Target, a DUF1802 family protein from Verrucomicrobiota (possibly a single domain of it): MAVFFKDWAVICEAIGQGEQDVILRKGGIHEGREGFSFKHEEFYLFPTLFHAQGDMVKAPWDELAPQLARGKAWELGDQVSIKYRCRVLKAETLTDWAEVQSLDSRHIWKEEIIRERFDWAGKGMSEGSIHVAYLKVEVLDEPLELHYEKSMGGCRSWLEMPL

Starting design, an 83-residue minibinder: MVVYEGPNFRLERKEFKSKRGREKALFLLQYRTKNGKWRALVLVIPLSQAPELIRALEKPIKEGDPEELYRVMIEMQREVFRR

Backbone model:
Amino acid sequence: MAVFFKDWAVICEAIGQGEQDVILRKGGIHEGREGFSFKHEEFYLFPTLFHAQGDMVKAPWDELAPQLARGKAWELGDQVSIKYRCRVLKAETLTDWAEVQSLDSRHIWKEEIIRERFDWAGKGMSEGSIHVAYLKVEVLDEPLELHYEKSMGGCRSWLEMPL
Amino acid sequence: MVVYEGPNFRLERKEFKSKRGREKALFLLQYRTKNGKWRALVLVIPLSQAPELIRALEKPIKEGDPEELYRVMIEMQREVFRR
């Protein structure tokens, strides 16, 4: 069984190109039963075509994002190229906003986006949290070529399927 | 900056300073697969290595061969990653 982690195409590229080496996920979020968890120490990056990703990332990635998404979500039968595999070196939940801010140079999200994820309950920064995974990336020798199926969709971070 | 634009593919180059202060070149290759769909390939390398990549891409650009451009760019990425 191969394990895939879903993130925006522009984030997958930033990780794959060595310009980002952390994943930051909204604290307290529930994404089905599995959610974002540190159970999976190795995974492929599965790019999603979120239409607004360019509005949420820093230059020059904001200009790149529309080119990667091409204005549409994946459709059944589309060829999805899986180019990157990650290992989790460390995972933690941060509750101190200053520590979260210190990660700014390790990712391409705009600070306001990360602030919203940290203050997920809207109760102020003293009560916020965010989940962090620190990554090592591998560029695959040969991309995995998947044909998009119904089972790959939905609002979840993790996919598991045979190769 | 557009390095090449043609009916089958487009190659664009951008220069930026990474948040760690290093000069980088970002290349975006967009091309049409045999199935008629557009694909994109992103490559970020040290700015000092951009001339070497441009030289390696000259032949596939002249030949109109975006699959070869893709292969050369992936090869460059692996060399940079290993160093």

The site spans a target helix and loop carrying Q17 and E19, a helical stretch from P60 to Q67, and strand residues including S81 and V139. Binder strand 4 makes backbone hydrogen bonds to target Q17, strands 2 and 3 cover target E19 and the helical stretch, and binder helix 2 rests against target V139. All structures and binding effects here are computational predictions that would have to be checked by experiment.

## Trial 1: L28I+L43I

L28I+L43I, on binder strands 3 and 4, makes a far poorer predicted binder than the starting design, which remains the parent. In the parent, L28 lies against target L64 and Q67, while L43 only grazes target Q17. The variant cannot be placed reliably on the target, so its contacts are unknown. Isoleucine branches closer to the backbone than leucine and may fit less well, but neither substitution can be singled out.

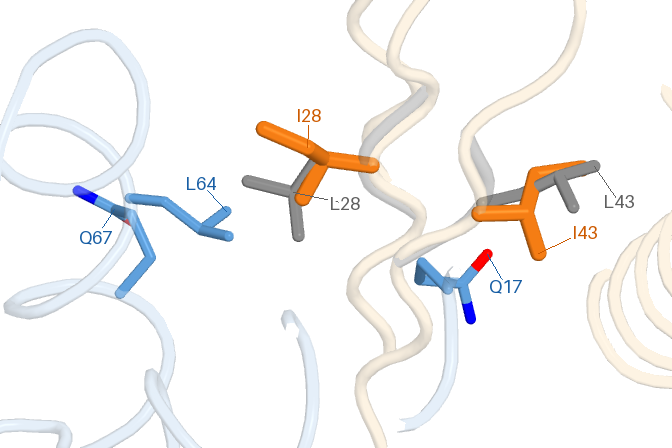
L28I+L43I overlaid on the parent's pose near target Q17, L64 and Q67, with old side chains gray, new ones orange and target residues blue. The close-ups each come from a single predicted structure, whose polar contacts are dashed; the description keeps to bonds found in a majority of the models.

## Trial 2: K24V

With K24V, on strand 3, predicted affinity falls sharply, and the parent is kept. K24 forms a salt bridge with target E19, which a short, uncharged valine cannot replace. The variant yields no trustworthy binding geometry, so the lost charge pairing is only a plausible cause.

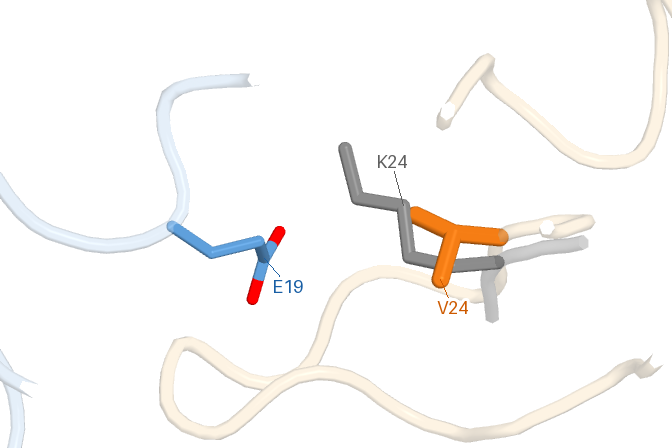
K24V beside target E19.

## Trial 3: S18N

S18N, on strand 2, far outperforms the parent in silico and is carried forward. Serine scarcely reaches target E19, whereas asparagine lies against it and forms a hydrogen bond. Binder K24 also gains packing against that glutamate. The longer amide side chain probably puts a donor within reach of the carboxylate.

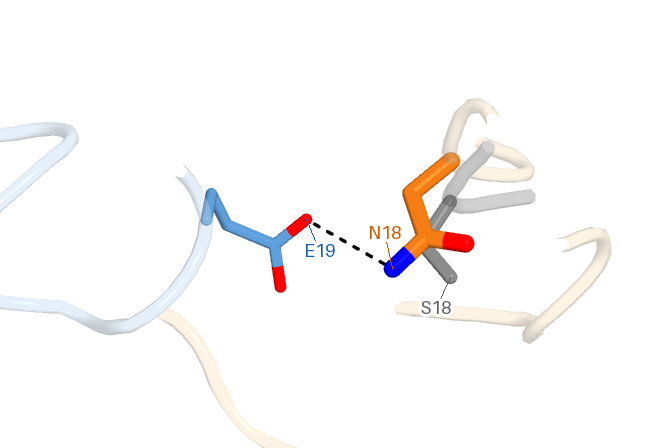
S18N beside target E19.

## Trial 4: K37F

The calculation favors K37F, on strand 4, and this variant becomes the parent. Although K37 pairs with target D78 in the starting model, by this stage it only brushes target G77 and Q79. Phenylalanine settles against target Q79 and H147. A flat ring seems to use this surface better than a flexible, loosely engaged lysine, even though its neighbors are polar.

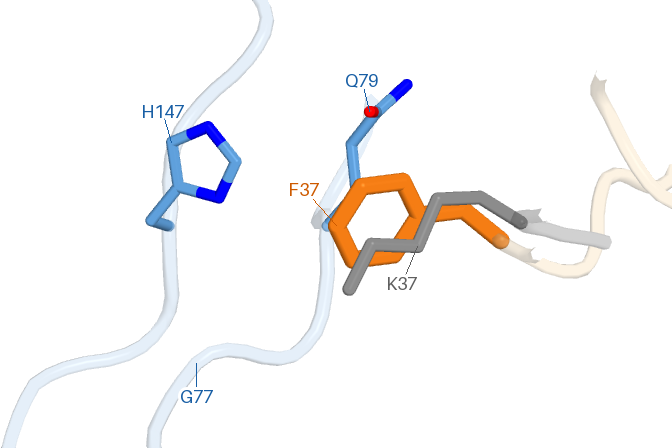
K37F with target G77, Q79 and H147.

## Trial 5: L53V+Q77S

Predicted affinity rises with L53V+Q77S, and both substitutions are retained. Binder position 53, in helix 1, has no persistent target contact before or after. In helix 2, S77 keeps the glutamine's hydrogen bond to target Q17 and its packing against target V139.

The gains appear elsewhere: binder L41 meets target K83, and binder R78 lies against target V139 and hydrogen-bonds to its backbone. The smaller serine may let helix 2 seat more snugly, but its effect cannot be separated from that of L53V.

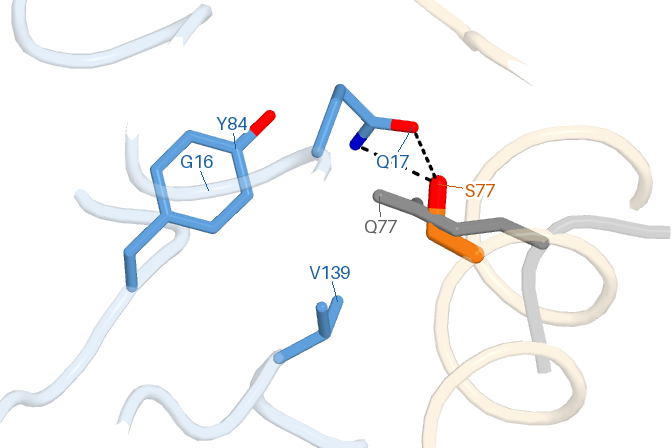
Q77S among target G16, Q17, Y84 and V139.

## Trial 6: L26Y+Y70I

L26Y+Y70I, on strand 3 and helix 2, underperforms in silico and is dropped. Tyrosine at binder position 26 keeps contact with target L64 but exchanges target W61 for P60. Isoleucine at position 70 loses the parent's contact with target P143, which binder I74 picks up.

Binder A40 gains packing against target L68 but loses its backbone hydrogen bond to target K83. At target Q67, the bond from binder E12 disappears, and binder Q30 trades its bond to the backbone for another to the same residue. This trial alone cannot assign the cost to either substitution.

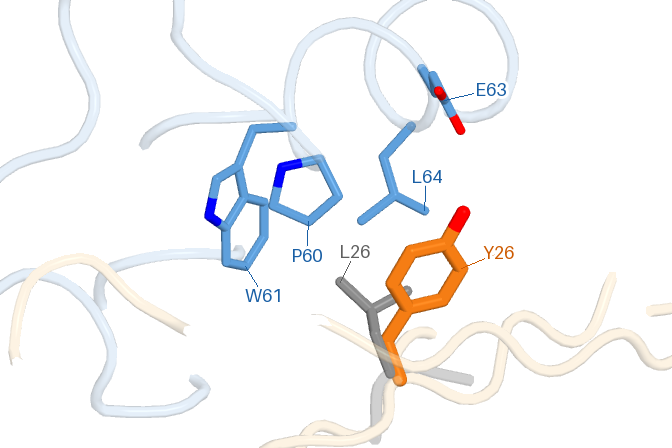
L26Y with target P60, W61, E63 and L64.

## Trial 7: Y70W

Y70W leaves predicted affinity about the same, so the parent stands. Tryptophan keeps the contact with target P143 and extends to target S81 and K83, while binder R20 loses its salt bridge with target D21. These changes may offset each other; the larger ring brings no net advantage.

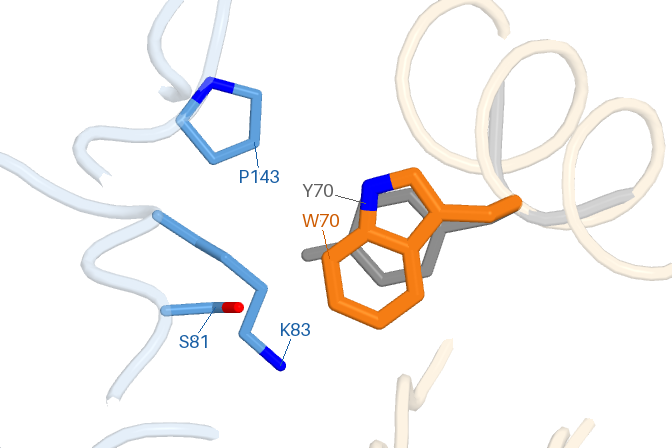
Y70W with target S81, K83 and P143.

## Trial 8: L26Y

On its own, L26Y is neither favored nor disfavored by the calculation, and it is not adopted. The tyrosine again touches target P60 and L64 in place of W61 and L64, and binder E12 again loses its bond to target Q67. Since these shifts are tolerated, the decline in trial 6 probably comes from Y70I, alone or in combination with L26Y.

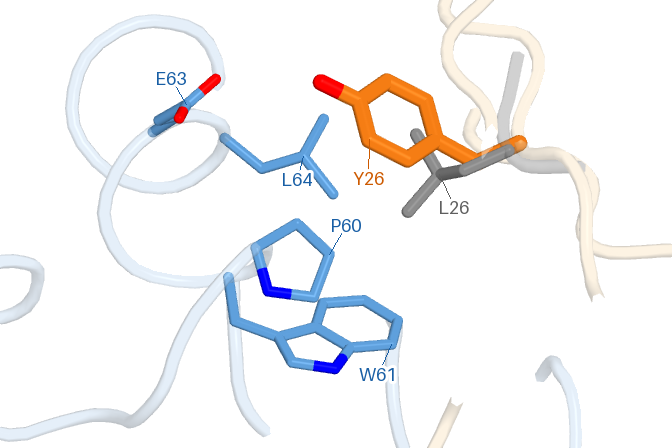
The single substitution L26Y with target P60, W61, E63 and L64.

## Trial 9: F37L+V44I

The modelled interface deteriorates greatly with F37L+V44I, both on strand 4, and the parent is unchanged. F37 covers target D78, Q79 and H147 in the parent, but leucine reaches only Q79. I44 preserves valine's backbone hydrogen bond to target Q17 and its packing against target Q17, E19 and W61, although binder L26 loses touch with W61. Removal of the ring, crowding by the larger isoleucine, or both could be responsible.

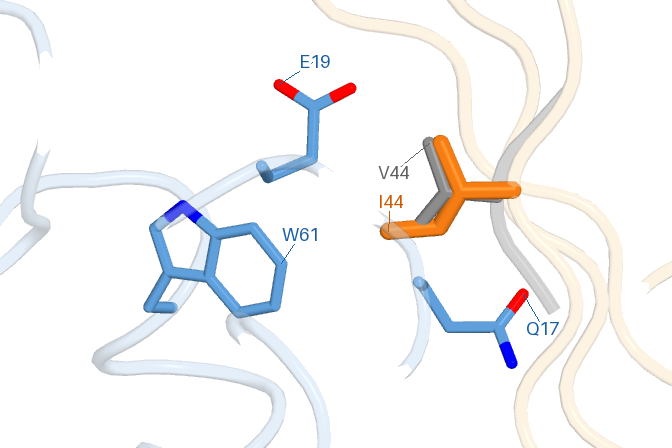
V44I with target Q17, E19 and W61.

## Trial 10: F16L

F16L, on strand 2, is strongly disfavored by the calculation and is discarded. Leucine touches target E19 and P60, just as phenylalanine does. However, binder N18 loses both its hydrogen bond and its packing with target E19, and binder R20 loses its salt bridge with target D21. A new bond from binder R78 to the backbone of target D141 does not compensate. The ring may help hold the neighboring polar residues in position.

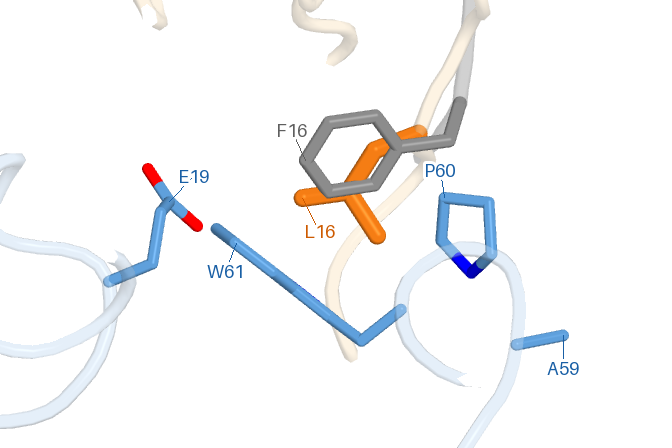
F16L with target E19, A59, P60 and W61.

## Trial 11: L28F+Y70F

L28F+Y70F performs about as well as the parent in silico, and neither substitution is kept. F28 retains target L64 and Q67 and adds L68; F70 retains target P143 and adds K83. The hydrogen bonds to target Q67 rearrange as in trial 6. Both rings appear to be accommodated, though opposing effects could be hidden within the pair.

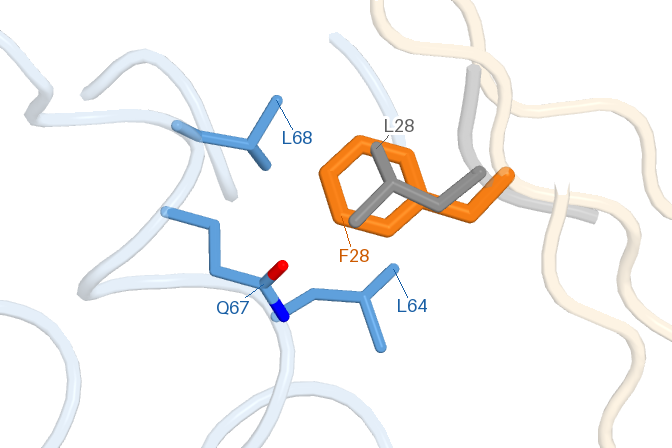
L28F with target L64, Q67 and L68.

## Trial 12: L28T

L28T gives a poorer predicted binder, so leucine stays. Where leucine rests against target L64 and Q67, threonine makes only glancing contact. A shorter, more polar side chain probably leaves this patch underfilled. Threonine also shares its β-branching with the isoleucine of trial 1, although that paired trial is weak evidence for a shape preference.

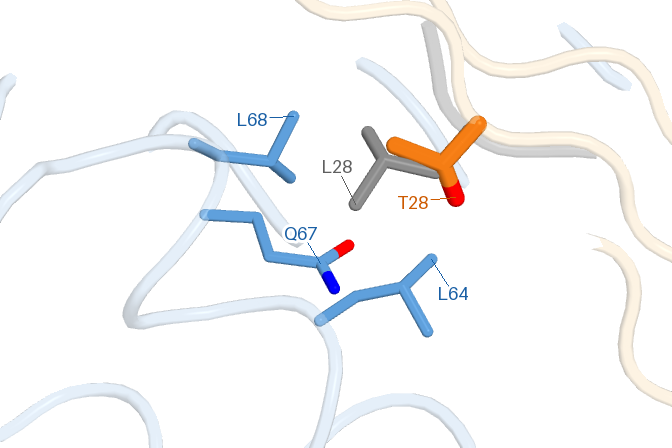
L28T with target L64, Q67 and L68.

## Trial 13: L26A

Predicted affinity holds roughly steady with L26A, and the parent is retained. Alanine gives up target W61 and hardly reaches target L64. Binder Q30 gains packing against target Q67, while binder Y70 leaves target P143 and binder R78 loses its bond to the backbone of target V139. With both alanine and tyrosine tolerated, binder position 26 appears to contribute little through its particular side chain.

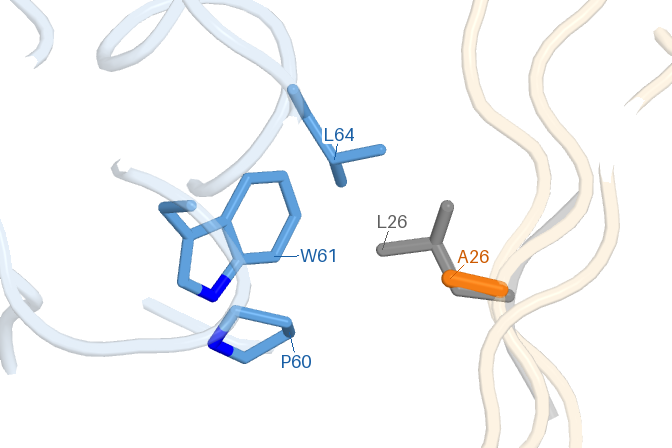
L26A with target P60, W61 and L64.

## Trial 14: F16N

With F16N the modelled interface deteriorates, and phenylalanine is kept. Asparagine holds on to target P60, which binder L26 now also touches, but loses target E19. As with F16L, binder N18 disengages from E19, supporting a positioning role for the ring. Binder K19 no longer sits near the like-charged target K58, which might soften the loss, but the contacts do not clearly explain why leucine fares worse than asparagine.

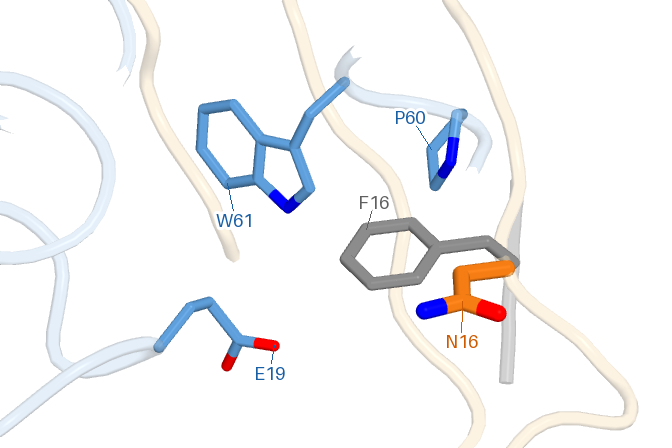
F16N with target E19, P60 and W61.

## Trial 15: E12T

E12T, on strand 2, is a comparable predicted binder and does not replace the parent. Threonine loses the glutamate's hydrogen bond to target Q67 and makes no lasting target contact. Binder R10 bonds to Q67 instead, binder V42 gains packing against target Q17, and binder K19 is no longer close to target K58. The bond from E12 therefore seems replaceable.

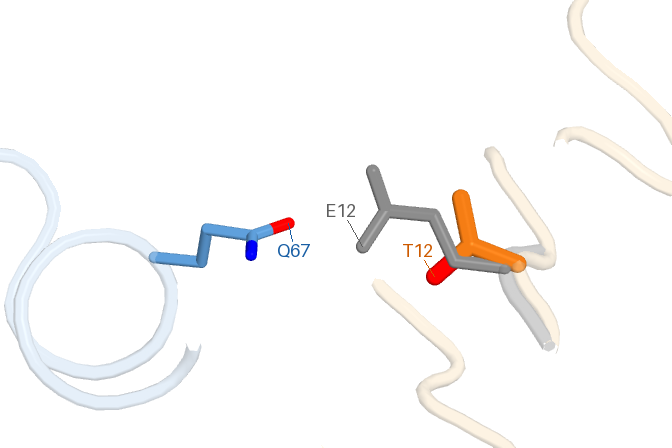
E12T beside target Q67.

## Final design

The best design is the parent from trial 5, carrying S18N+K37F+L53V+Q77S. It far outperforms the starting design in silico, and its interface is predicted with confidence.

Final sequence: MVVYEGPNFRLERKEFKNKRGREKALFLLQYRTKNGFWRALVLVIPLSQAPEVIRALEKPIKEGDPEELYRVMIEMSREVFRR

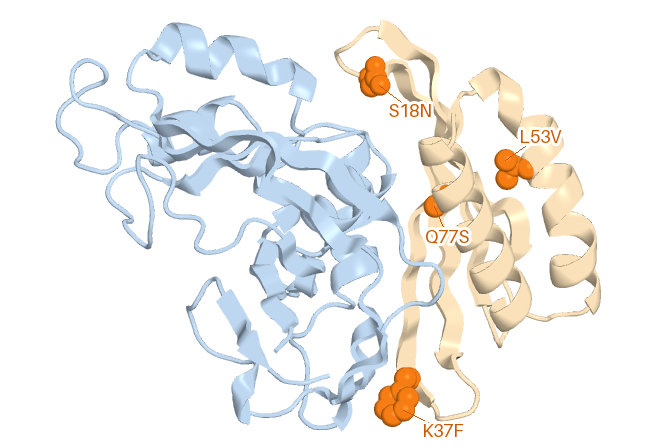
The final complex, with the target pale blue, the binder pale orange and the side chains of S18N+K37F+L53V+Q77S as orange spheres.

## What this target wants

The predictions favor a binder that surrounds target E19 with a positive charge at position 24, an amide hydrogen-bond donor at 18 and a phenylalanine at 16. They also favor an aromatic ring at binder position 37, against target Q79 and H147, and a hydrophobic side chain at 28 long enough to reach target L64.

In the final model, binder A40, V42 and V44 supply backbone hydrogen bonds to target K83, E13 and Q17, and binder R39 pairs with target E145. Binder I74, S77, R78 and F81 gather around target V139. None of these is tested alone, and serine at 77 is favored only as part of L53V+Q77S.

The calculations argue against removing the ring at binder position 16, replacing K24 with valine or shortening L28 to threonine, and against the pairs L28I+L43I, F37L+V44I and L26Y+Y70I. Position 70 appears safest kept aromatic, while positions 12 and 26 tolerate the single substitutions tried. Extra contact from larger rings at 28 and 70 brings no predicted gain.